Target sequence: MPWCESSPVARGKLRVLSGQEVCLILERHGFRRLRQRGSHIVMQGVSPAGKTTTVPVPNHKELRTGTLLSIIRQSGVPRSEFEERPRRVEYRGEVPLRR
Starting antibody, heavy and light variable domains: VH: QVQLVQSGAEVQKPGASVKVSCKASGYTFTYNFINWVRQATGQGLEWMGWMRIDYGPTGYAQKFQGRVTLTRNTSISTAYMELTSLRSEDTAVYYCATYDLKNKESGYVFAYWGQGTLVTVSS VL: DIQLTQSPSSLSASVGDSVTITCRASQGIDDALAWYQQRPGKVPEVLIYAADKLQSGVPSRFSGSGSGTDFTLTISSLQPEDVATYYCQKYGPTSSTFGQGTRLEIK

Co-folded model of the target and the binder:
């Protein structure tokens, strides 16, 4: 069966992220801040294979989903890094916590 | 806190090879890069190449392409620079350097330097 | 390949003077430029990054300016400990270049 975007294992809901938070994620994946140009933080990185990539990140409090998807595509960082973690069930009283 | 400690001075003959080590401490080695820079006596700084430590990709200044090889052993937080086919003009102090993981705005600036390793190439 | 040319190659000035060192890139590098100080017998230390941002712990008498191709390091109110060679650097993830250096002496 060919891979498709509707696979429930491979896709979660994207987080609501600021430009600064996106930069932190990119920094864990070989990107560093090169400079800020106007309202954008210019991130530049070296992939695991050694390829240089430059990604402008808007320095906004909240990035639109389309902007975030563009950054994911340009950076090559796995989408899972930008997804909400699965919600955990919390117990109260004598019901055990699941973690 | 961040410290890069290099191996001791080397004396080599022309045509030989040298391998300089750089042991890192005070930061997560695999989160960073190591760069190598050399300086002949009384001369300027000359960048040689970079390595991204986690996956190991490297790049070299054109002048050194084919003669320099960068490697690392992540289990002991150590990077290595090997220079082959040595000539007298390779006599220099060789430095390793790394980025500041805490100051993200400093980008790719060489914030921390090893103490240097003198390599002397003489007949 | 990007080349950096510093001016002057050397200079001599008195304690309390203000001096300026320039760095010219052969092509535009935006603000991806750092300045380093190397005191005699010591390893290089960063002073300025991103053309004009002062590294933590560096005295405020050091300042940087410029973007694109023309960059300046200014040292105001020179002190005896400022005797050093100063280097500009274009930095990036896959390449780096140093200027040839500027030797500063105190007379």
């Amino acid at each position: 069966m060919p891979w498709c975007e509707s696979s429930p294992v491979a896709r979660g809901k994207l987080r609501v992220l600021s430009g600064q938070e996106v930069c932190l994620i990119l920094e864990r994946h070989g990107f560093r801040r090169l400079r800020q140009r106007g309202s954008h933080i210019v991130m530049q990185g070296v992939s695991p294979a050694g390829k240089t990539t430059t990604v402008p990140v808007p320095n906004h409090k909240e990035l639109r989903t389309g902007t975030l998807l563009s950054i994911i595509r340009q950076s090559g960082v796995p989408r899972s890094e930008f997804e909400e973690r699965p919600r955990r069930v919390e117990y109260r009283g004598e019901v055990p916590l699941r973690r | 806190q961040v410290q890069l400690v290099q191996s001791g001075a080397e004396v080599q003959k022309p045509g030989a090879s040298v391998k300089v080590s750089c042991k890192a401490s005070g930061y997560t080695f695999t989160y960073n890069f190591i760069n190598w820079v050399r300086q002949a006596t009384g001369q300027g700084l000359e960048w040689m190449g970079w390595m991204r430590i986690d996956y190991g990709p490297t790049g070299y200044a054109q002048k050194f392409q084919g003669r320099v090889t960068l490697t690392r052993n992540t289990s002991i937080s150590t990077a290595y620079m090997e220079l082959t086919s040595l000539r007298s003009e390779d006599t220099a102090v060789y430095y390793c350097a790394t980025y500041d993981l805490k100051n993200k705005e400093s980008g790719y600036v060489f914030a921390y330097w090893g103490q240097g390793t003198l390599v002397t190439v003489s007949s | 390949d990007i080349q950096l040319t510093q001016s002057p190659s050397s200079l001599s000035a008195s304690v309390g003077d203000s001096v300026t060192i320039t760095c010219r890139a052969s092509q535009g590098i935006d603000d991806a430029l750092a300045w380093y100080q190397q005191r005699p017998g010591k390893v290089p230390e960063v002073l300025i990054y991103a053309a004009d941002k002062l590294q933590s712990g560096v005295p405020s008498r050091f300042s940087g300016s410029g973007s694109g191709t023309d960059f300046t390091l200014t040292i105001s109110s020179l002190q005896p400990e400022d005797v050093a060679t100063y280097y500009c650097q274009k930095y990036g993830p896959t390449s780096s270049t140093f200027g040839q250096g500027t030797r500063l002496e105190i007379k």

The target is a bacterial HicA family toxin, part of a type II toxin-antitoxin system. HicA toxins are small proteins that cut messenger RNA until a partner antitoxin restrains them. The binder is an antibody Fv, one heavy and one light variable domain, and residues are numbered sequentially along each chain.

The structures here are computed models, and the direction of each binding change is likewise a computational prediction that no measurement has confirmed.

The antibody sits over a patch made from the end of a helix (target Leu24, Glu27, Arg28), a loop (His29, Gly30) and two strands (Phe31 to Arg35, and Gln44 to Thr52, with a turn at Pro48 and Ala49). The patch is rich in arginine, with Glu27 as a lone acid among them, and Val46 offers a small greasy spot.

In the starting model, heavy Phe33 and Trp50 cover target Val46, while the side chain of heavy Arg52 hydrogen-bonds to Val46's backbone. Heavy Tyr55 and Pro57 lie over the turn, at Pro48 and Gly50. In the third heavy loop, the backbones of Asp100 and Gly107 hydrogen-bond to target Arg32, Tyr108 lies against that same arginine, and Lys104 pairs with Glu27. On the light chain, Asp30 forms salt bridges with Arg35 and Arg37, and Pro93 touches Gln44.

## Step 1: heavy Y55F / light D30T

Swapped into the best design so far, the heavy Y55F / light D30T change is predicted to impair binding to the target. Heavy Tyr55 had rested on target Pro48, and light Asp30 had paired its negative charge with Arg35 and Arg37. In the variant, neither new side chain can be placed with confidence. Threonine carries no charge to offer the arginines, which may contribute, but the two edits came together and can't be separated here. The starting design stays the best so far.

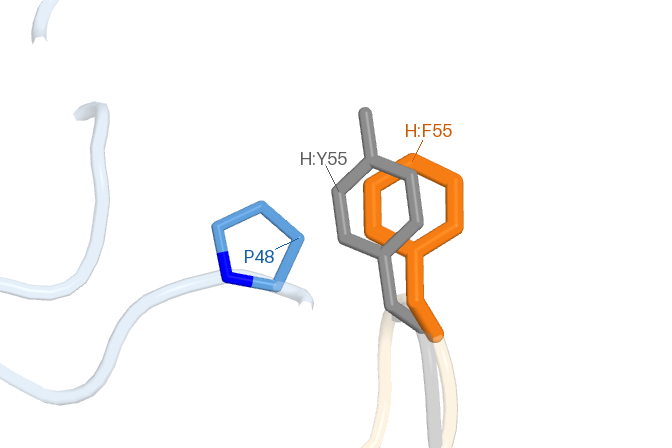
Heavy Y55F near target Pro48, with the old side chain gray, the new one orange and the target blue; the variant is laid onto the earlier design's pose. Throughout, dashed lines are the polar contacts of just the one model drawn; a bond that most other predictions lack is treated as absent in the text.

## Step 2: heavy Y55F / light T94I

The predicted binding change for heavy Y55F / light T94I is a decrease. Heavy position 55 again sits over target Pro48, while light Thr94 starts with only a glancing contact to Val46 and Thr52. Neither replacement settles into a reliable position in the model. Phenylalanine lacks tyrosine's hydroxyl, yet tyrosine shows no hydrogen bond here, so the contacts don't really explain the result. The edits are not carried forward.

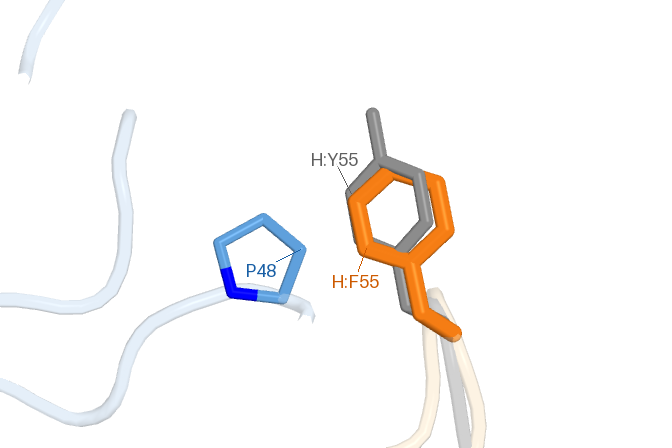
Heavy Y55F near target Pro48, with the variant laid onto the earlier design's pose.

## Step 3: heavy K104W

For the heavy K104W variant, we'd expect binding to be stronger than that of the best design so far. Lysine at 104 touched target Glu27 and formed a salt bridge with it. Tryptophan gives up that charge pair but spreads over Gln20, Cys23, Leu24, Glu27, Arg33, Ile41 and Met43, and adds a backbone-to-backbone hydrogen bond with Arg33. Elsewhere, light Asp31 gains a hydrogen bond to the backbone of Gln36. The likely reason is size: a broad aromatic side chain can cover greasy residues that lysine left alone. This becomes the best design so far.

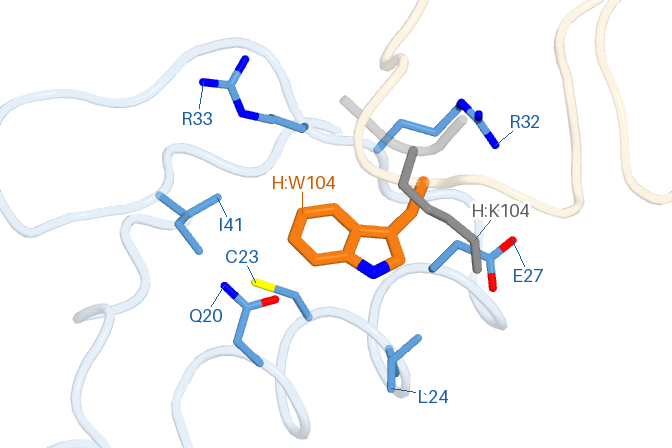
Heavy K104W among target Gln20, Cys23, Leu24, Glu27, Arg32, Arg33 and Ile41.

## Step 4: heavy N103W

As for heavy N103W, the binder is predicted to end up binding much worse. Asn103 sits next to the new Trp104, and its backbone hydrogen-bonds to target Arg32. With tryptophan there, the model no longer gives the residue a dependable position. The contact came from the backbone, so the side chain's identity matters only indirectly; perhaps the much larger ring disturbs the loop that presents it. The edit is dropped.

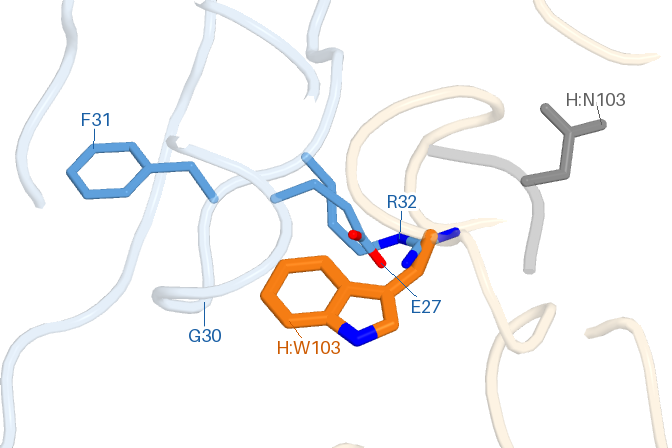
Heavy N103W near target Glu27, Gly30, Phe31 and Arg32, with the variant laid onto the earlier design's pose.

## Step 5: heavy Y108W

Heavy Y108W, applied to this binder, is predicted to yield a tighter binder of the target. The tyrosine lay against target Arg32 and Leu34, and its side chain hydrogen-bonded to the backbones of Arg32 and Gln44. Tryptophan keeps the contact with Arg32, and both touches and hydrogen-bonds to Gln44. Heavy Tyr31 now reaches Arg28 and heavy Phe33 reaches Gly30, while light Asp30 and Asp31 lose contacts with Arg35, and Asp30 its salt bridge with Arg37. A larger aromatic surface that can still hydrogen-bond plausibly suits this mix of arginine and glutamine. The edit is carried forward.

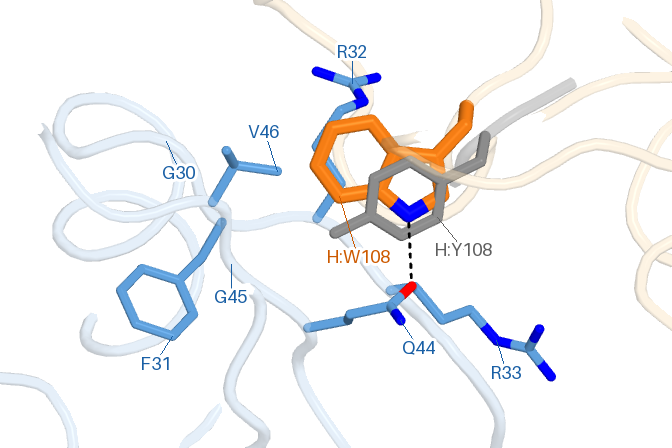
Heavy Y108W near target Gly30, Phe31, Arg32, Arg33, Gln44, Gly45 and Val46.

## Step 6: heavy W104K / heavy G107W

Swapped into the best design so far, the heavy W104K / heavy G107W change is predicted to impair binding badly. Trp104 had its wide spread of contacts around target Leu24, Glu27 and Arg33, and Gly107 gave a backbone hydrogen bond to Arg32. Neither new residue is confidently placed. One edit removes a large aromatic surface and the other puts a bulky ring where there was no side chain at all; either could be at fault, and this step can't say which. The best design stays as it was.

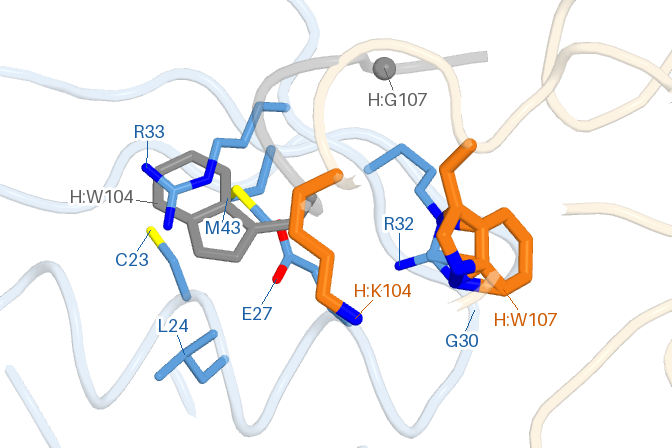
Heavy W104K / heavy G107W near target Cys23, Leu24, Glu27, Gly30, Arg32, Arg33 and Met43.

## Step 7: heavy E105Q

The predicted binding change for heavy E105Q is a large decrease. Glu105 only skims target Gln20 and Arg33, and its glutamine replacement has no trustworthy position in the model. The two side chains are nearly the same size, so the lost negative charge is the obvious suspect in an arginine-rich patch. Still, such a slight contact doesn't account for so large a drop. The glutamate stays.

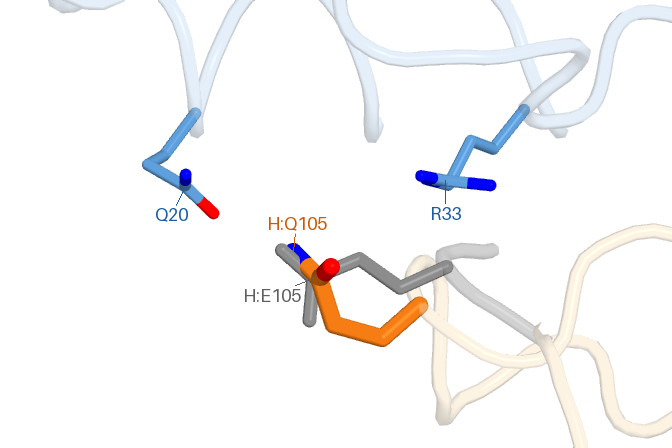
Heavy E105Q near target Gln20 and Arg33, with the variant laid onto the earlier design's pose.

## Step 8: heavy N103H

For the heavy N103H variant, we'd expect binding to be much weaker than that of the best design so far. This is the position whose backbone hydrogen-bonds to target Arg32, and that contact is again not reliably modelled once the residue changes. Histidine is polar, as asparagine is, so polarity alone doesn't satisfy this position. Like tryptophan before it, histidine brings a bulkier ring, which may be what the loop tolerates poorly. Asn103 remains.

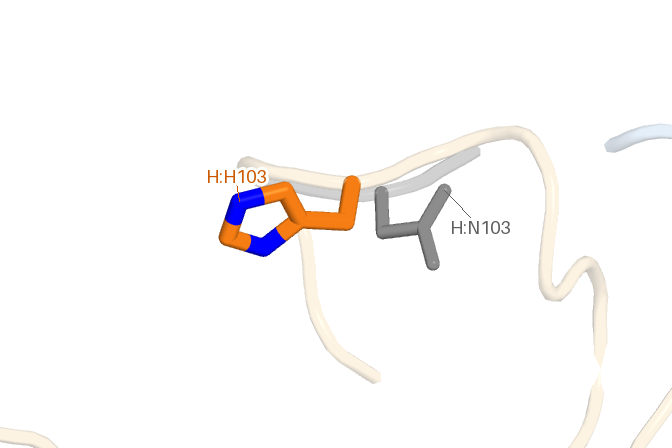
Heavy N103H, with the variant laid onto the earlier design's pose and no target residue close enough to be drawn.

## Step 9: heavy Y55V / light P93N

As for heavy Y55V / light P93N, the binder is predicted to end up binding much worse. Heavy Tyr55 was resting on target Pro48, and light Pro93 on Gln44 and Val46. Both contacts lose their confident placement. Asparagine is more polar than proline and so perhaps a poorer neighbor for Val46, but the pair of edits leaves the blame undivided. Neither is kept.

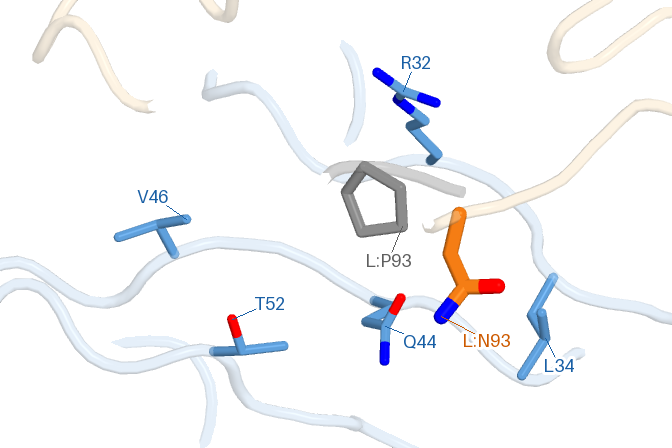
Light P93N near target Arg32, Leu34, Gln44, Val46 and Thr52.

## Step 10: heavy Y55V / heavy P57T

Heavy Y55V / heavy P57T, applied to this binder, is predicted to yield a tighter binder of the target. Val55 still touches target Pro48, with a smaller side chain than tyrosine's. Pro57 had leaned on Gly50; Thr57 shifts to Pro48, touching it and hydrogen-bonding to its backbone through the side chain. Light Thr94 gains contact with Val46, while light Asp30 loses its salt bridge with Arg35. Threonine's hydroxyl offers a hydrogen bond that proline's side chain cannot, a likely part of the gain, though the two edits share the credit. Both are carried forward.

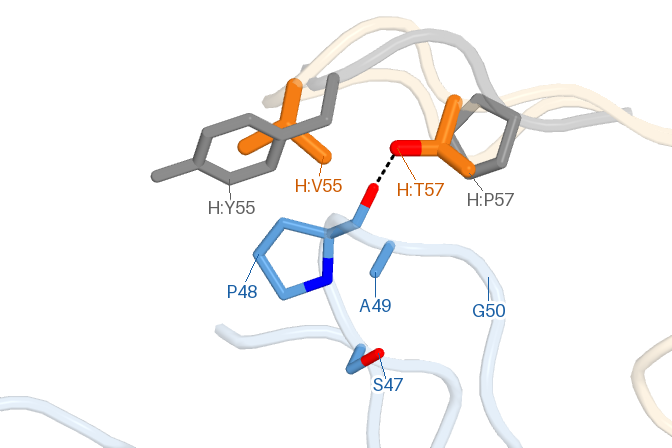
Heavy Y55V / heavy P57T at the turn formed by target Ser47, Pro48, Ala49 and Gly50.

## Step 11: light T94I

Swapped into the best design so far, the light T94I change is not predicted to alter binding to the target. Thr94 touches target Val46; isoleucine keeps that contact and adds Thr52. The extra greasy surface seems to bring little, perhaps because Val46 was already covered. Threonine stays in the best design.

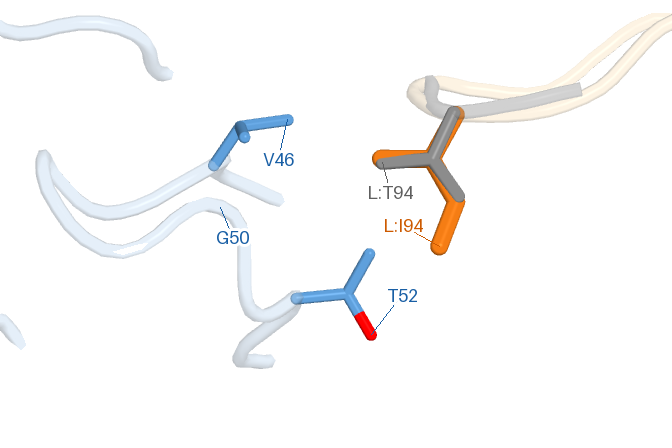
Light T94I near target Val46, Gly50 and Thr52.

## Step 12: heavy Y31T / heavy R52G

The predicted binding change for heavy Y31T / heavy R52G is a large decrease. Tyr31 lay against target Arg28. Arg52 did more: its side chain hydrogen-bonded to the backbones of His29 and Val46 and rested on His29 and Gly30. Neither replacement is placed with confidence. Glycine has no side chain with which to make Arg52's contacts, a likely cause, though Y31T may add to the damage. The best design is unchanged.

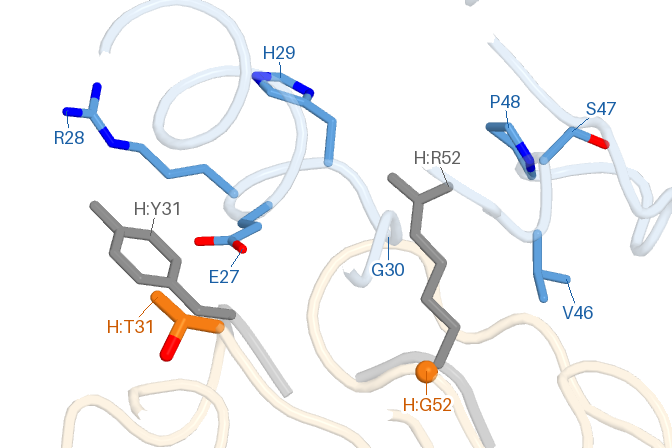
Heavy Y31T / heavy R52G near target Glu27, Arg28, His29, Gly30, Val46, Ser47 and Pro48, with the variant laid onto the earlier design's pose.

## Step 13: heavy T57D

For the heavy T57D variant, we'd expect binding to be much weaker than that of the best design so far. Asp57 still touches target Pro48 but loses threonine's hydrogen bond to its backbone. Heavy Val55 also loses Pro48, and heavy Trp108 loses Gly45. Two contacts appear, heavy Trp104 with Ile41 and a salt bridge from light Asp30 to Arg35, without making up the difference. A full negative charge probably suits this turn less well than a neutral hydroxyl. Thr57 is kept.

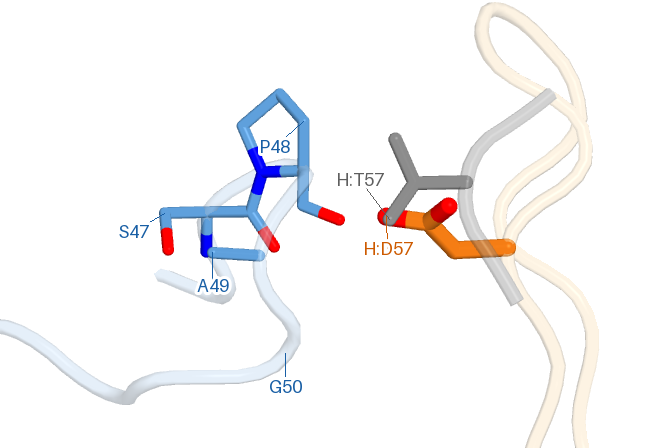
Heavy T57D near target Ser47, Pro48, Ala49 and Gly50.

## Step 14: heavy V55I

As for heavy V55I, the binder is predicted to end up binding about as well as before. Isoleucine rests on target Pro48 just as valine did. Heavy Trp50 picks up Gly50, while heavy Thr57 no longer touches Pro48 but keeps its hydrogen bond there. The two side chains are both greasy and close in size, which fits the even result. Valine stays.

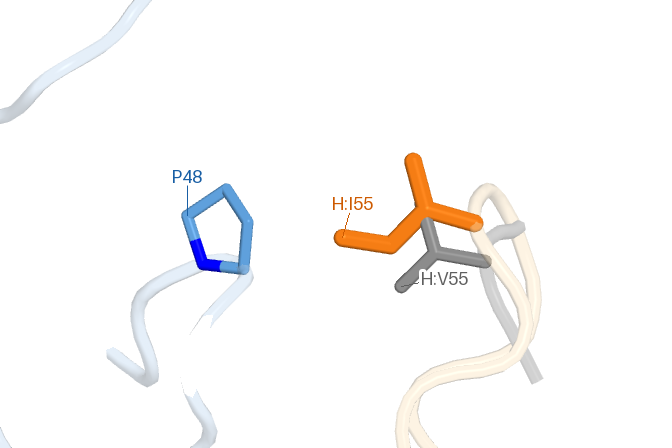
Heavy V55I near target Pro48.

## Step 15: heavy Y31M

Heavy Y31M, applied to this binder, is predicted to yield a binder equivalent to the best design so far. Tyrosine and methionine both lie against target Arg28, and no other contact changes. It seems that a sizeable side chain is enough here and an aromatic ring isn't essential. Tyr31 remains.

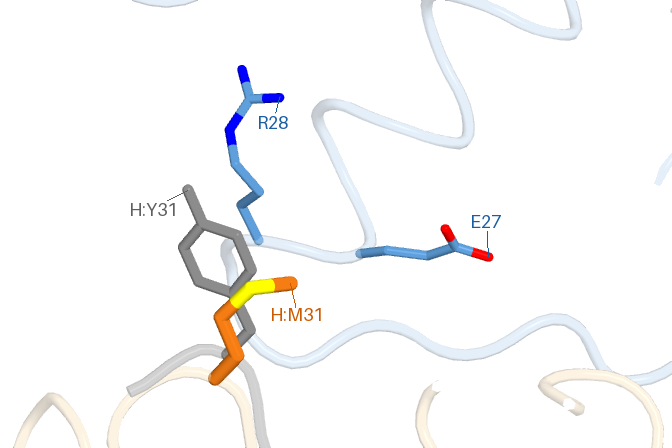
Heavy Y31M near target Glu27 and Arg28.

## Step 16: heavy F33A / heavy R52P

Swapped into the best design so far, the heavy F33A / heavy R52P change is predicted to impair binding severely. Phe33 covered target Gly30 and Val46, and Arg52 held the backbones of His29 and Val46. Both residues lose their confident placement. Alanine is too small to cover what phenylalanine did, and proline's side chain can't hydrogen-bond as arginine's does; the step doesn't weigh one loss against the other. Neither edit is kept.

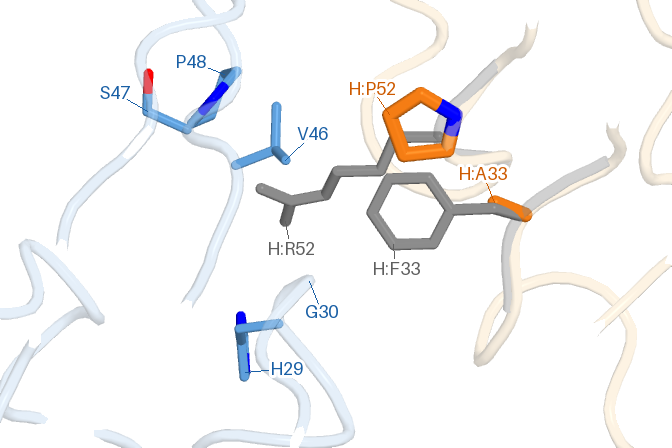
Heavy F33A / heavy R52P near target His29, Gly30, Val46, Ser47 and Pro48, with the variant laid onto the earlier design's pose.

## Step 17: heavy W104K / light D31L

The predicted binding change for heavy W104K / light D31L is an increase. By this stage Trp104 is modelled against target Arg33 alone, far less than when it was introduced. Lysine touches Glu27 and Arg33 and restores the salt bridge with Glu27, at the cost of sitting near Arg33's like charge. Heavy Ser106 gains a hydrogen bond to Arg32, and light Asp30 regains its salt bridge with Arg35. Light residue 31 has no steady target contact before or after. The recovered charge pairs plausibly help, but the edits aren't separated. Both are carried forward.

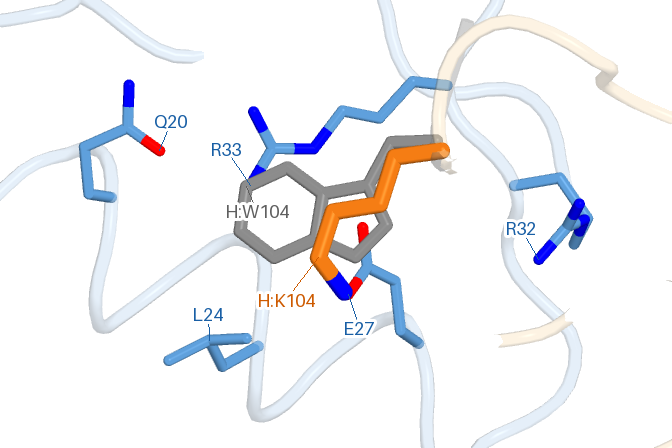
Heavy W104K near target Gln20, Leu24, Glu27, Arg32 and Arg33.

## Step 18: heavy V55L / light D30S

For the heavy V55L / light D30S variant, we'd expect binding to be much weaker than that of the best design so far. Val55 was touching target Pro48, and light Asp30 was paired with Arg35. Neither new side chain is reliably placed. Serine can't replace aspartate's charge, a plausible cause, but leucine's role remains open. The best design stays as it was.

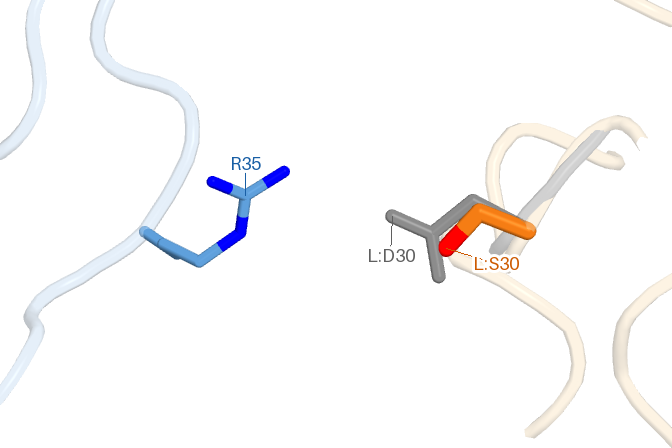
Light D30S near target Arg35, with the variant laid onto the earlier design's pose.

## What this target wants from a binder

The overall best is the design from step 17. It differs from the start by heavy Y55V, P57T and Y108W and light D31L, and is predicted to bind far better.

Final design, heavy and light variable domains: VH: QVQLVQSGAEVQKPGASVKVSCKASGYTFTYNFINWVRQATGQGLEWMGWMRIDVGTTGYAQKFQGRVTLTRNTSISTAYMELTSLRSEDTAVYYCATYDLKNKESGWVFAYWGQGTLVTVSS VL: DIQLTQSPSSLSASVGDSVTITCRASQGIDLALAWYQQRPGKVPEVLIYAADKLQSGVPSRFSGSGSGTDFTLTISSLQPEDVATYYCQKYGPTSSTFGQGTRLEIK

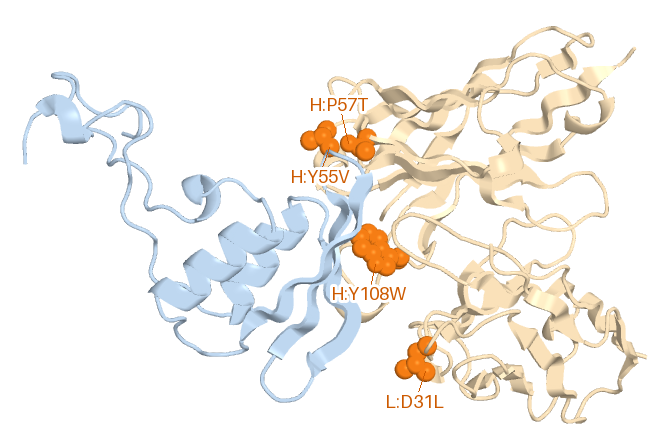
The whole final complex, with the target pale blue, the binder pale orange, and the side chains that differ from the start shown as orange spheres.

The predictions favor a heavy chain that grips target Arg32 through the backbone of its third loop, at Asp100, Asn103 and Gly107. Leave Asn103 alone: tryptophan and histidine both fare much worse. A bulky residue at 107 is a risk, though it was tried only alongside W104K. Glu105 is also best kept, even if its contacts don't show why.

At heavy 108, a large aromatic that can hydrogen-bond suits Arg32 and Gln44, and tryptophan is favored over tyrosine. Position 104 depends on its surroundings: tryptophan improves the starting design, yet lysine, paired with Glu27, returns in the best one alongside light D31L.

Over the turn at Pro48, heavy 55 favors a compact greasy side chain, with valine and isoleucine about equal; phenylalanine and leucine appear only in losing pairs. Heavy 57 favors threonine over a charged aspartate. Around Val46 and the neighboring loop, keep heavy Phe33 and Arg52. Both replacements of Arg52 came in pairs that failed badly, so the case for it is strong but not isolated. Heavy 31 needs bulk against Arg28, and tyrosine or methionine will do.

On the light chain, an acid at 30 fits the arginines at 35 and 37. Threonine and serine there both came with losses, though always beside an edit at heavy 55. Pro93 is the safer choice over asparagine, with the same kind of doubt, and position 94 accepts threonine or isoleucine.